User: How can a small protein grip a site made largely of β-strands, where backbone groups need hydrogen-bond partners and nonpolar side chains lie among polar ones? My target is single-stranded DNA-binding protein from Actinomycetes, and my design is an 81-residue minibinder.

Target: MANETVITLVGNLVDDPELRFTPSGAPVAKFRIASTPRTYDRTTNEWKDGEGLFLTCNVWRQMGENAAETLQRGTRVIVQGRLKQRSYETKEGEKRTVYEVDVDEVGPSLRFATARVNKAARSATTETPAAAVDPAADPWSTPATADTGEIPF

Starting binder: SDYDYDFSEEEKKLFEKLEEILKKLVKKKKIVELNLGPMKIHIEFSDKSDIELILNFFKKMLRTQGKEEFLKAIKELEKAA

The two are predicted to dock like this:
Amino acid sequence: MANETVITLVGNLVDDPELRFTPSGAPVAKFRIASTPRTYDRTTNEWKDGEGLFLTCNVWRQMGENAAETLQRGTRVIVQGRLKQRSYETKEGEKRTVYEVDVDEVGPSLRFATARVNKAARSATTETPAAAVDPAADPWSTPATADTGEIPF
Amino acid sequence: SDYDYDFSEEEKKLFEKLEEILKKLVKKKKIVELNLGPMKIHIEFSDKSDIELILNFFKKMLRTQGKEEFLKAIKELEKAA
Repeated sequence: MANETVITLVGNLVDDPELRFTPSGAPVAKFRIASTPRTYDRTTNEWKDGEGLFLTCNVWRQMGENAAETLQRGTRVIVQGRLKQRSYETKEGEKRTVYEVDVDEVGPSLRFATARVNKAARSATTETPAAAVDPAADPWSTPATADTGEIPF
Repeated sequence: SDYDYDFSEEEKKLFEKLEEILKKLVKKKKIVELNLGPMKIHIEFSDKSDIELILNFFKKMLRTQGKEEFLKAIKELEKAA
């Protein structure tokens, strides 16, 4: 049983998401968020990104496809998920440990940007026109008189 | 090998202190925000089984972010505990 630590993470993608499919066909998108300090390299006289702490975010299934379509390098995101530690072995036989987040929810941060939200298509679902809502047609004012026992939405 | 890092005696004492802090945070079920440059992390401390995972995460922070950022993070955790 793994009660994995729940984290909420805010940061910027360092690369575009990479969308892959498992052998069983399930989509998974991966992207990384980093706290990469910049350091001055006196030998080259240039600023360089230092070694940063990277959190790899894994986004499964439809949300993964949506993330890969929506996010790109530099996008600031808010991620909630479960922190995991994974180990693997290099070709030289050395063990490496990385930290990943299995994402439960992700969205772009609006702190420095705007975004447009489009409904994701469900499998075989016809598209919904973007202009389906007419703001002059129905203000949110329904009196409760027509439906007494239920809460109007 | 990927970091069978030899920690100094001072660093080992810091990790022991950190482990005690993490136990208190779990007991009190605290949520703590850490700021690592442009990255923010909220950690929900709720289960003793996760202490080793979180401790190892902080050991990685010392290697990658340096001692100054590590000590700032410990101070934030200690204030929350």

Expert: It has to suit both backbone and side chains. The structures and binding effects here all come from computation, with nothing measured. Each mutant is compared with the template, meaning the best design so far.

User: How does binding shift, if at all, with binder Asn56 to Phe?

Expert: It is predicted to shift downward. Asn56, in the second helix, hydrogen-bonds through its backbone to target Tyr99. Phenylalanine has the same backbone, but the mutant cannot be placed reliably on the target, so the cause is unclear.

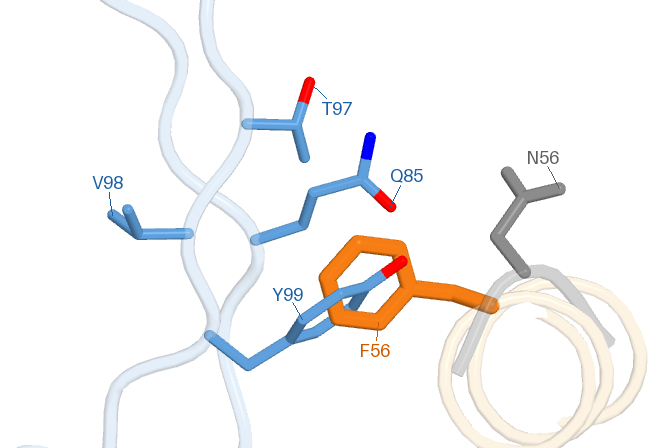
Asn56 (gray) to Phe (orange), laid onto the template's pose, with target Gln85, Thr97 and Tyr99 in blue. Here and below, any dashes link polar atoms that lie close in one sampled model; the text counts only contacts that most of the models share.

User: Does Lys60 to Ile reduce the binder's affinity?

Expert: Yes, it reduces predicted affinity. Lys60, on the same helix, rests against target Tyr99, while the mutant has no dependable binding mode. A long, flexible side chain may fit along that ring better than a branched one.

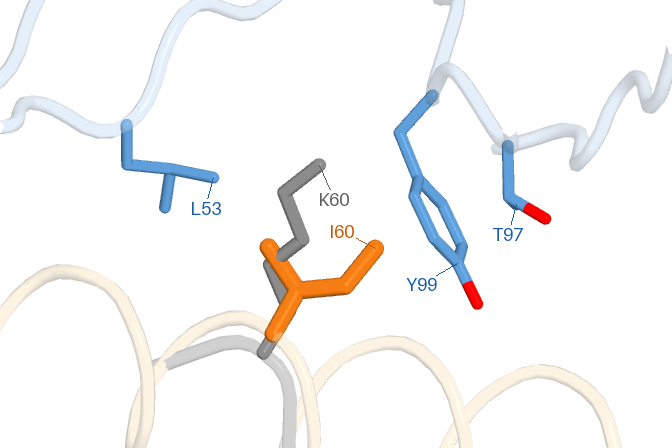
Lys60 to Ile, with target Leu53, Thr97 and Tyr99.

User: Is Phe57 to Val an improvement?

Expert: No, a predicted regression. Phe57 reaches from the helix to target Leu53, Leu55 and Tyr99. The mutant's placement is uncertain, but valine is probably too small to cover this hydrophobic patch.

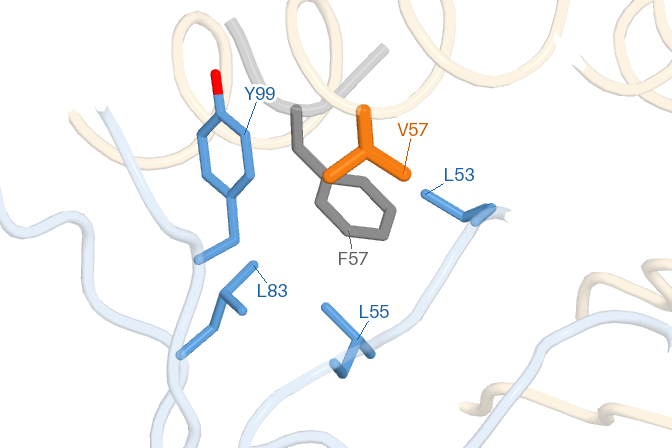
Phe57 to Val, with target Leu53, Leu55, Leu83 and Tyr99.

User: Which way does binding move with His42 to Ile?

Expert: Sharply upward in the prediction, and this mutant becomes the template. Both residues, on the binder's second strand, pair backbones with target Thr8 and lie against it. Isoleucine favors strands and may better suit threonine's methyl group.

Elsewhere, binder Leu53 gains contact with target Asn3, binder Ile41 leaves target Ile7, and binder Lys40 no longer sits near the like charge of target Arg111. Reduced repulsion could therefore contribute too.

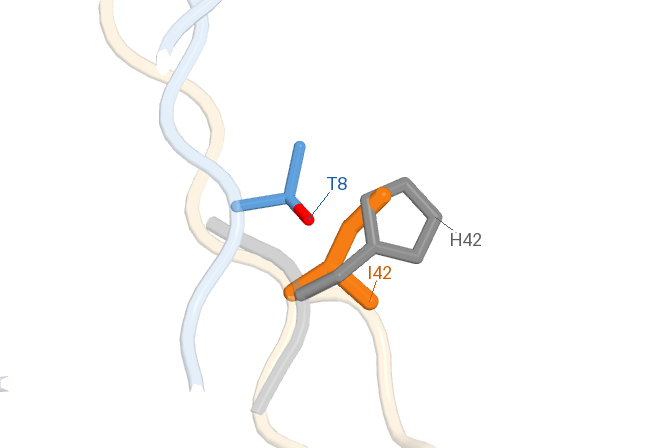
His42 to Ile, with target Thr8.

User: Does Ile54 to Arg weaken binding?

Expert: Yes, modelled binding drops steeply. Ile54, in the second helix, sits against target Thr5, and with arginine no reliable arrangement emerges. A long, charged side chain may be hard to accommodate where a compact, nonpolar one fits.

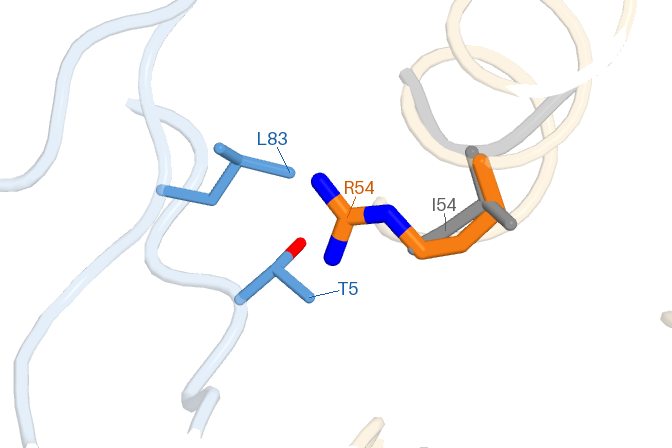
Ile54 to Arg, laid onto the template's pose, with target Thr5 and Leu83.

User: Does binder Leu53 to Tyr improve binding?

Expert: No, it is expected to worsen it. This helix leucine touches target Asn3, Leu83, Gln85 and Tyr99. Tyrosine keeps only Asn3 and Gln85, and binder Asp50 loses its hydrogen bond and packing with target Thr5. The larger ring seems unable to reach leucine's hydrophobic partners.

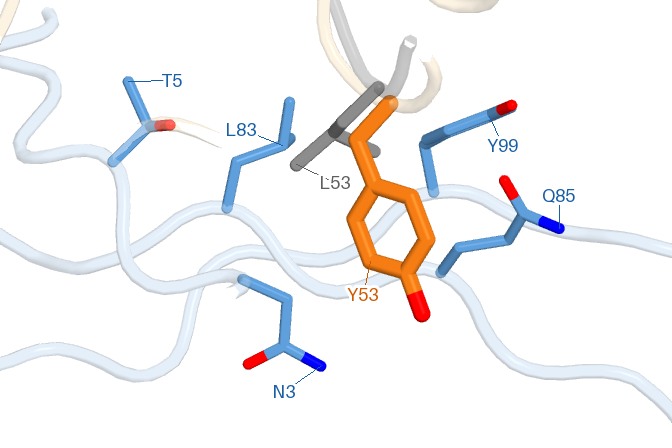
Binder Leu53 to Tyr, with target Asn3, Thr5, Leu83, Gln85 and Tyr99.

User: How does binding shift with Asn56 to Tyr?

Expert: Downward, as computed. In this template Asn56 only grazes target Gln85 and Tyr99. Tyrosine packs against Tyr99, but binder Phe57 and Lys60 lose that ring, and binder Met39 loses target Leu55. The new contact apparently comes at the expense of more useful ones.

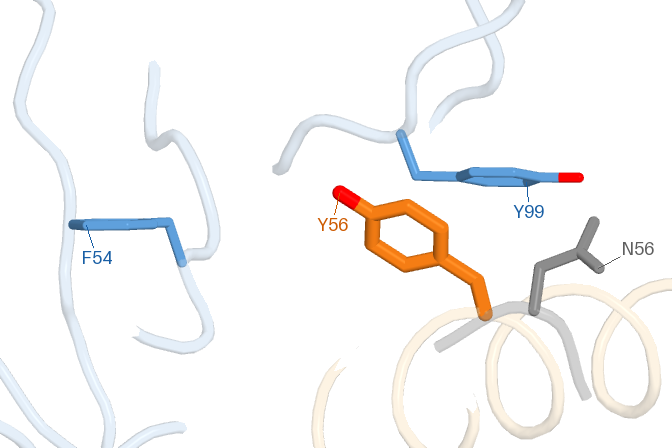
Asn56 to Tyr, with the template laid onto the new pose, beside target Phe54 and Tyr99.

User: Does Tyr3 to Phe reduce affinity?

Expert: No, predicted affinity stays about as it is. Tyr3, in a binder loop, has no steady partner on the target. Phenylalanine, lacking the hydroxyl, meets target Thr97, but that contact seems to add little, and the edit is not kept.

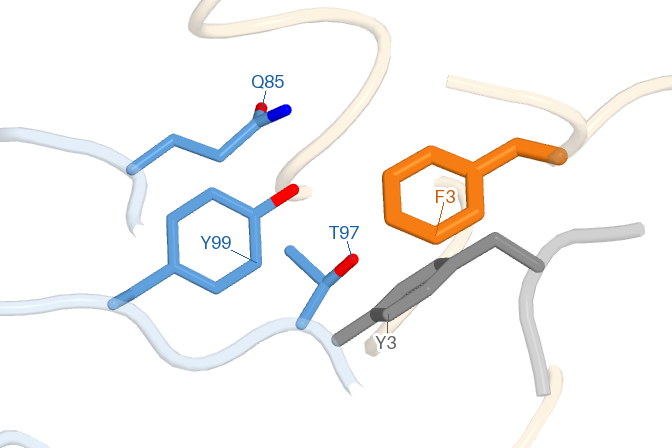
Tyr3 to Phe, with target Gln85, Thr97 and Tyr99.

User: Is the Asp2 to Thr mutant an improvement?

Expert: No, modelled binding is neither better nor worse, so the template stands. Neither residue at this loop position steadily engages the target. Binder Asp50 gains a hydrogen bond to the backbone of target Thr5, while binder Leu53 loses target Asn3, with no evident net effect.

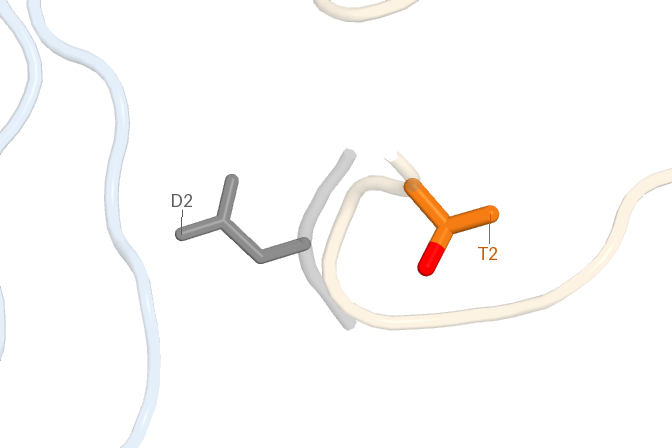
Asp2 to Thr, with the template laid onto the new pose and no target residue close enough to draw.

User: What happens to binding with Pro38 to Asn?

Expert: It is predicted to rise, and Asn38 joins Ile42 in the template. The backbone of this loop residue bonds to target Arg76 either way, though proline's contact with target Ser35 disappears. Binder Leu53 trades target Tyr99 for Lys84, and binder Asp50 lets go of target Thr5. These contacts don't readily explain the gain, but removing proline's rigid ring may let the loop settle better.

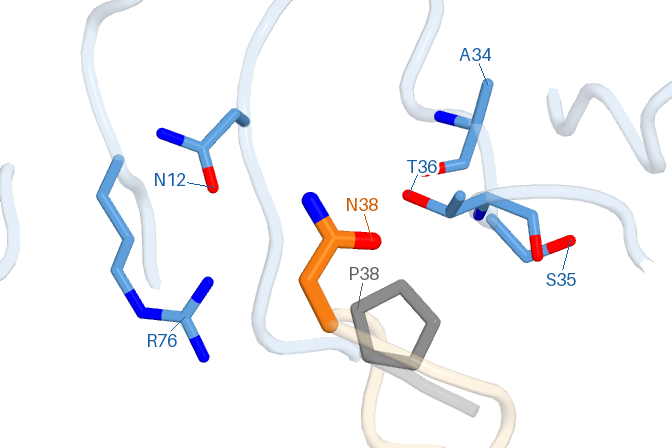
Pro38 to Asn, with target Asn12, Ser35 and Arg76.

User: Does Asn38 to Tyr lower affinity?

Expert: No, computed affinity is about level, so Asn38 stays. Tyrosine keeps the bond to target Arg76, pairs backbones with Ser35 and touches Pro37. Binder Met39 gains target Leu9 and binder Asp50 regains target Thr5, while binder Thr64 loses target Glu51. That such different residues do equally well fits the idea that leaving proline behind is what helps.

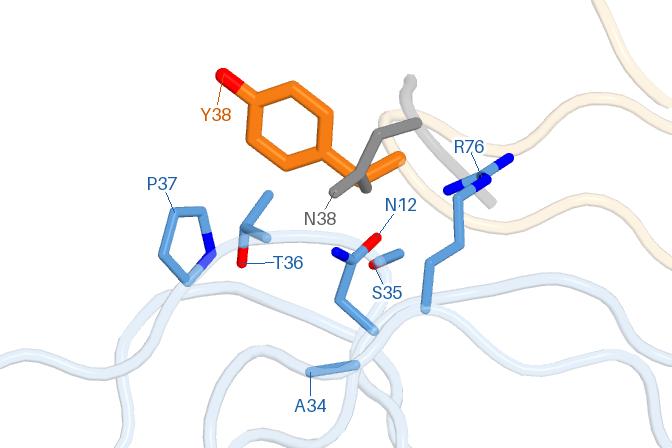
Asn38 to Tyr, with target Asn12, Ser35, Pro37 and Arg76.

User: Does Ser49 to Thr represent an improvement?

Expert: Yes, a predicted improvement, and it enters the template. Ser49, in a binder loop, hydrogen-bonds to target Thr5, whereas threonine only brushes Glu4 and Thr5. However, the backbone of binder Asp50 now bonds to target Thr5, binder Leu53 recovers target Tyr99, and binder Gln65 reaches target Pro37. The added methyl may act indirectly, shaping the loop so that the following helix sits better.

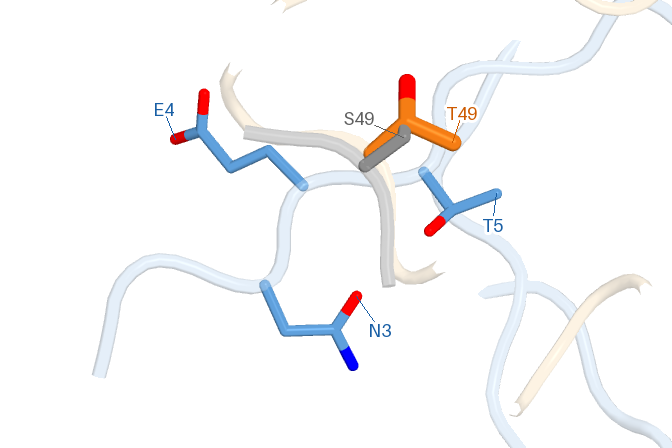
Ser49 to Thr, with target Asn3, Glu4 and Thr5.

User: How does binding respond to Glu44 to Phe?

Expert: It falls in the prediction. Glu44, on the second strand, pairs backbones with target Val6 and packs against it. The mutant docks differently, with Phe44 against target Arg20 and Pro23 and its backbone paired with Phe21. An exposed aromatic ring may favor a competing placement.

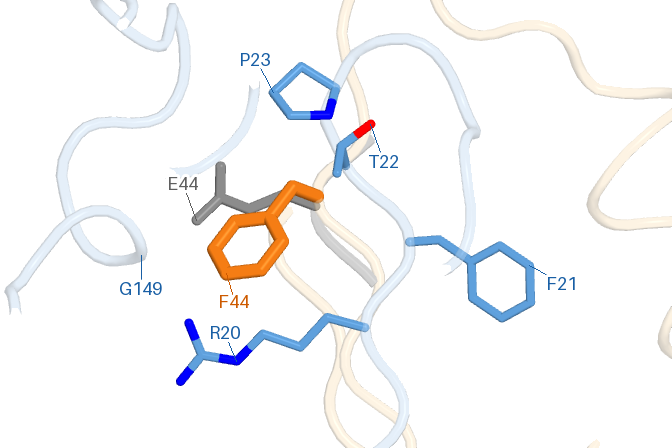
Glu44 to Phe, with the template laid onto the new pose, beside target Arg20, Phe21 and Pro23.

User: Does Ile54 to Gln cost affinity?

Expert: Yes, expected affinity declines. Glutamine keeps isoleucine's contact with target Thr5 and adds a hydrogen bond to it. Farther along the helix, though, binder Thr64 loses target Glu51, and binder Gln65 loses target Pro37 and the backbone of Ser35. Together with the arginine mutant, this suggests that a nonpolar residue here seats the helix better.

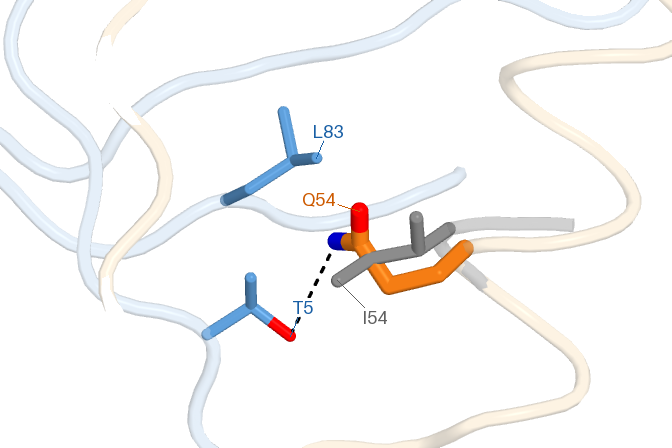
Ile54 to Gln, with target Thr5 and Leu83.

User: Is binding better with Gln65 to Tyr?

Expert: No, it is predicted to be worse. Gln65, in the second helix, hydrogen-bonds to both the backbone and side chain of target Ser35 and touches target Pro37 and Leu53. The mutant sits differently, with tyrosine just skimming target Glu69. The ring probably cannot reproduce the amide's bonding geometry.

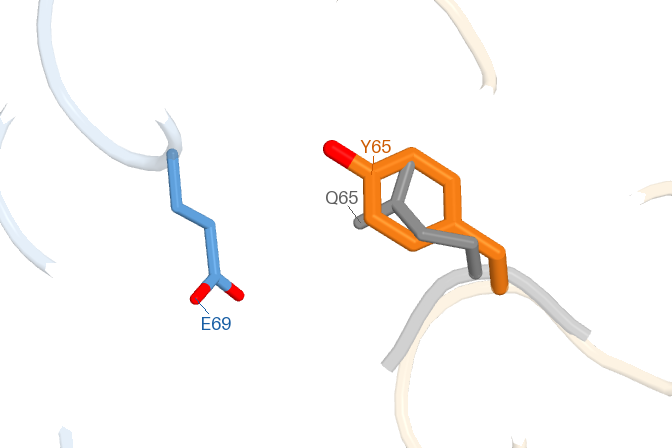
Gln65 to Tyr, with the template laid onto the new pose, beside target Glu69.

User: How does Asn56 to Tyr shift binding on the current template?

Expert: Downward again, as modelled. Packing against target Tyr99 replaces the backbone hydrogen bond to it, and binder Thr64 loses target Gly52. Since phenylalanine also fares poorly here, aromatic bulk may disturb how the helix lies.

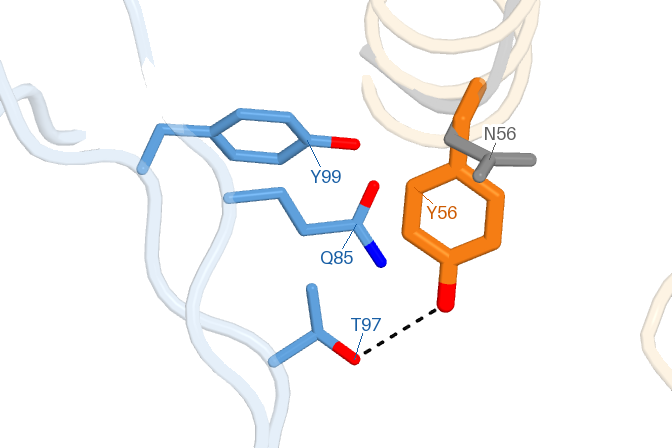
Asn56 to Tyr, with target Gln85, Thr97 and Tyr99.

User: Does Lys40 to Asp reduce affinity?

Expert: No, predicted affinity is about unchanged, and Lys40 stays. Aspartate preserves the strand's backbone pairing with target Val10 but loses the packing against it, and binder Asn38 loses its bond to target Arg76. Tolerance of a charge reversal suggests that the backbone matters most here.

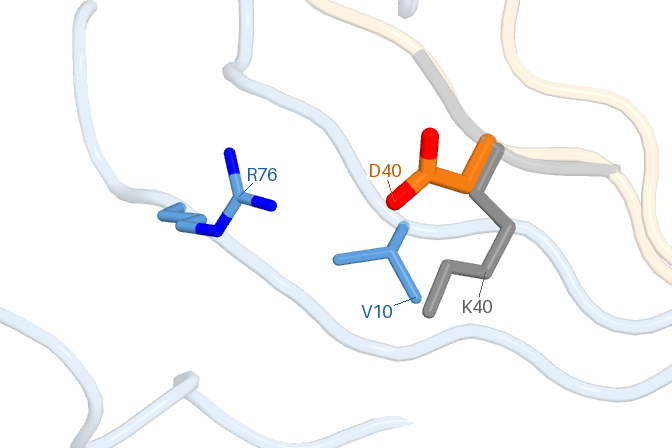
Lys40 to Asp, with target Val10 and Arg76.

User: Which design is best overall, and what does this target want from a binder?

Expert: The best carries His42 to Ile, Pro38 to Asn and Ser49 to Thr, and is predicted to bind far better than the start, with a confidently modelled interface.

Its sequence: SDYDYDFSEEEKKLFEKLEEILKKLVKKKKIVELNLGNMKIIIEFSDKTDIELILNFFKKMLRTQGKEEFLKAIKELEKAA

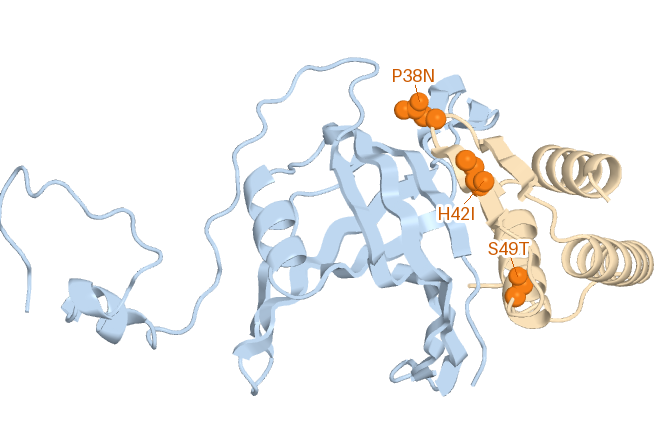
The final complex, with the target pale blue, the binder pale orange and side chains that differ from the start as orange spheres.

The predictions favor a binder strand whose positions 40, 42 and 44 pair backbones with target Val10, Thr8 and Val6. Branched, nonpolar isoleucine suits 42, while 40 accepts either charge. Alongside, binder Met39 covers a largely hydrophobic patch including target Leu9, Ile33 and Leu55. In the binder's loops, asparagine or tyrosine is preferred to proline at 38, and threonine to serine at 49.

On the binder's helix, they favor aliphatic Leu53 and Ile54 near target Thr5, small Asn56, aromatic Phe57 and long Lys60 around target Tyr99, and the Gln65 amide at target Ser35.

They disfavor the aromatic replacements tried at binder positions 44, 53, 56 and 65, polar or charged residues at 54, valine at 57 and isoleucine at 60. An added contact is expected to be worth little if it unseats the surrounding strand or helix.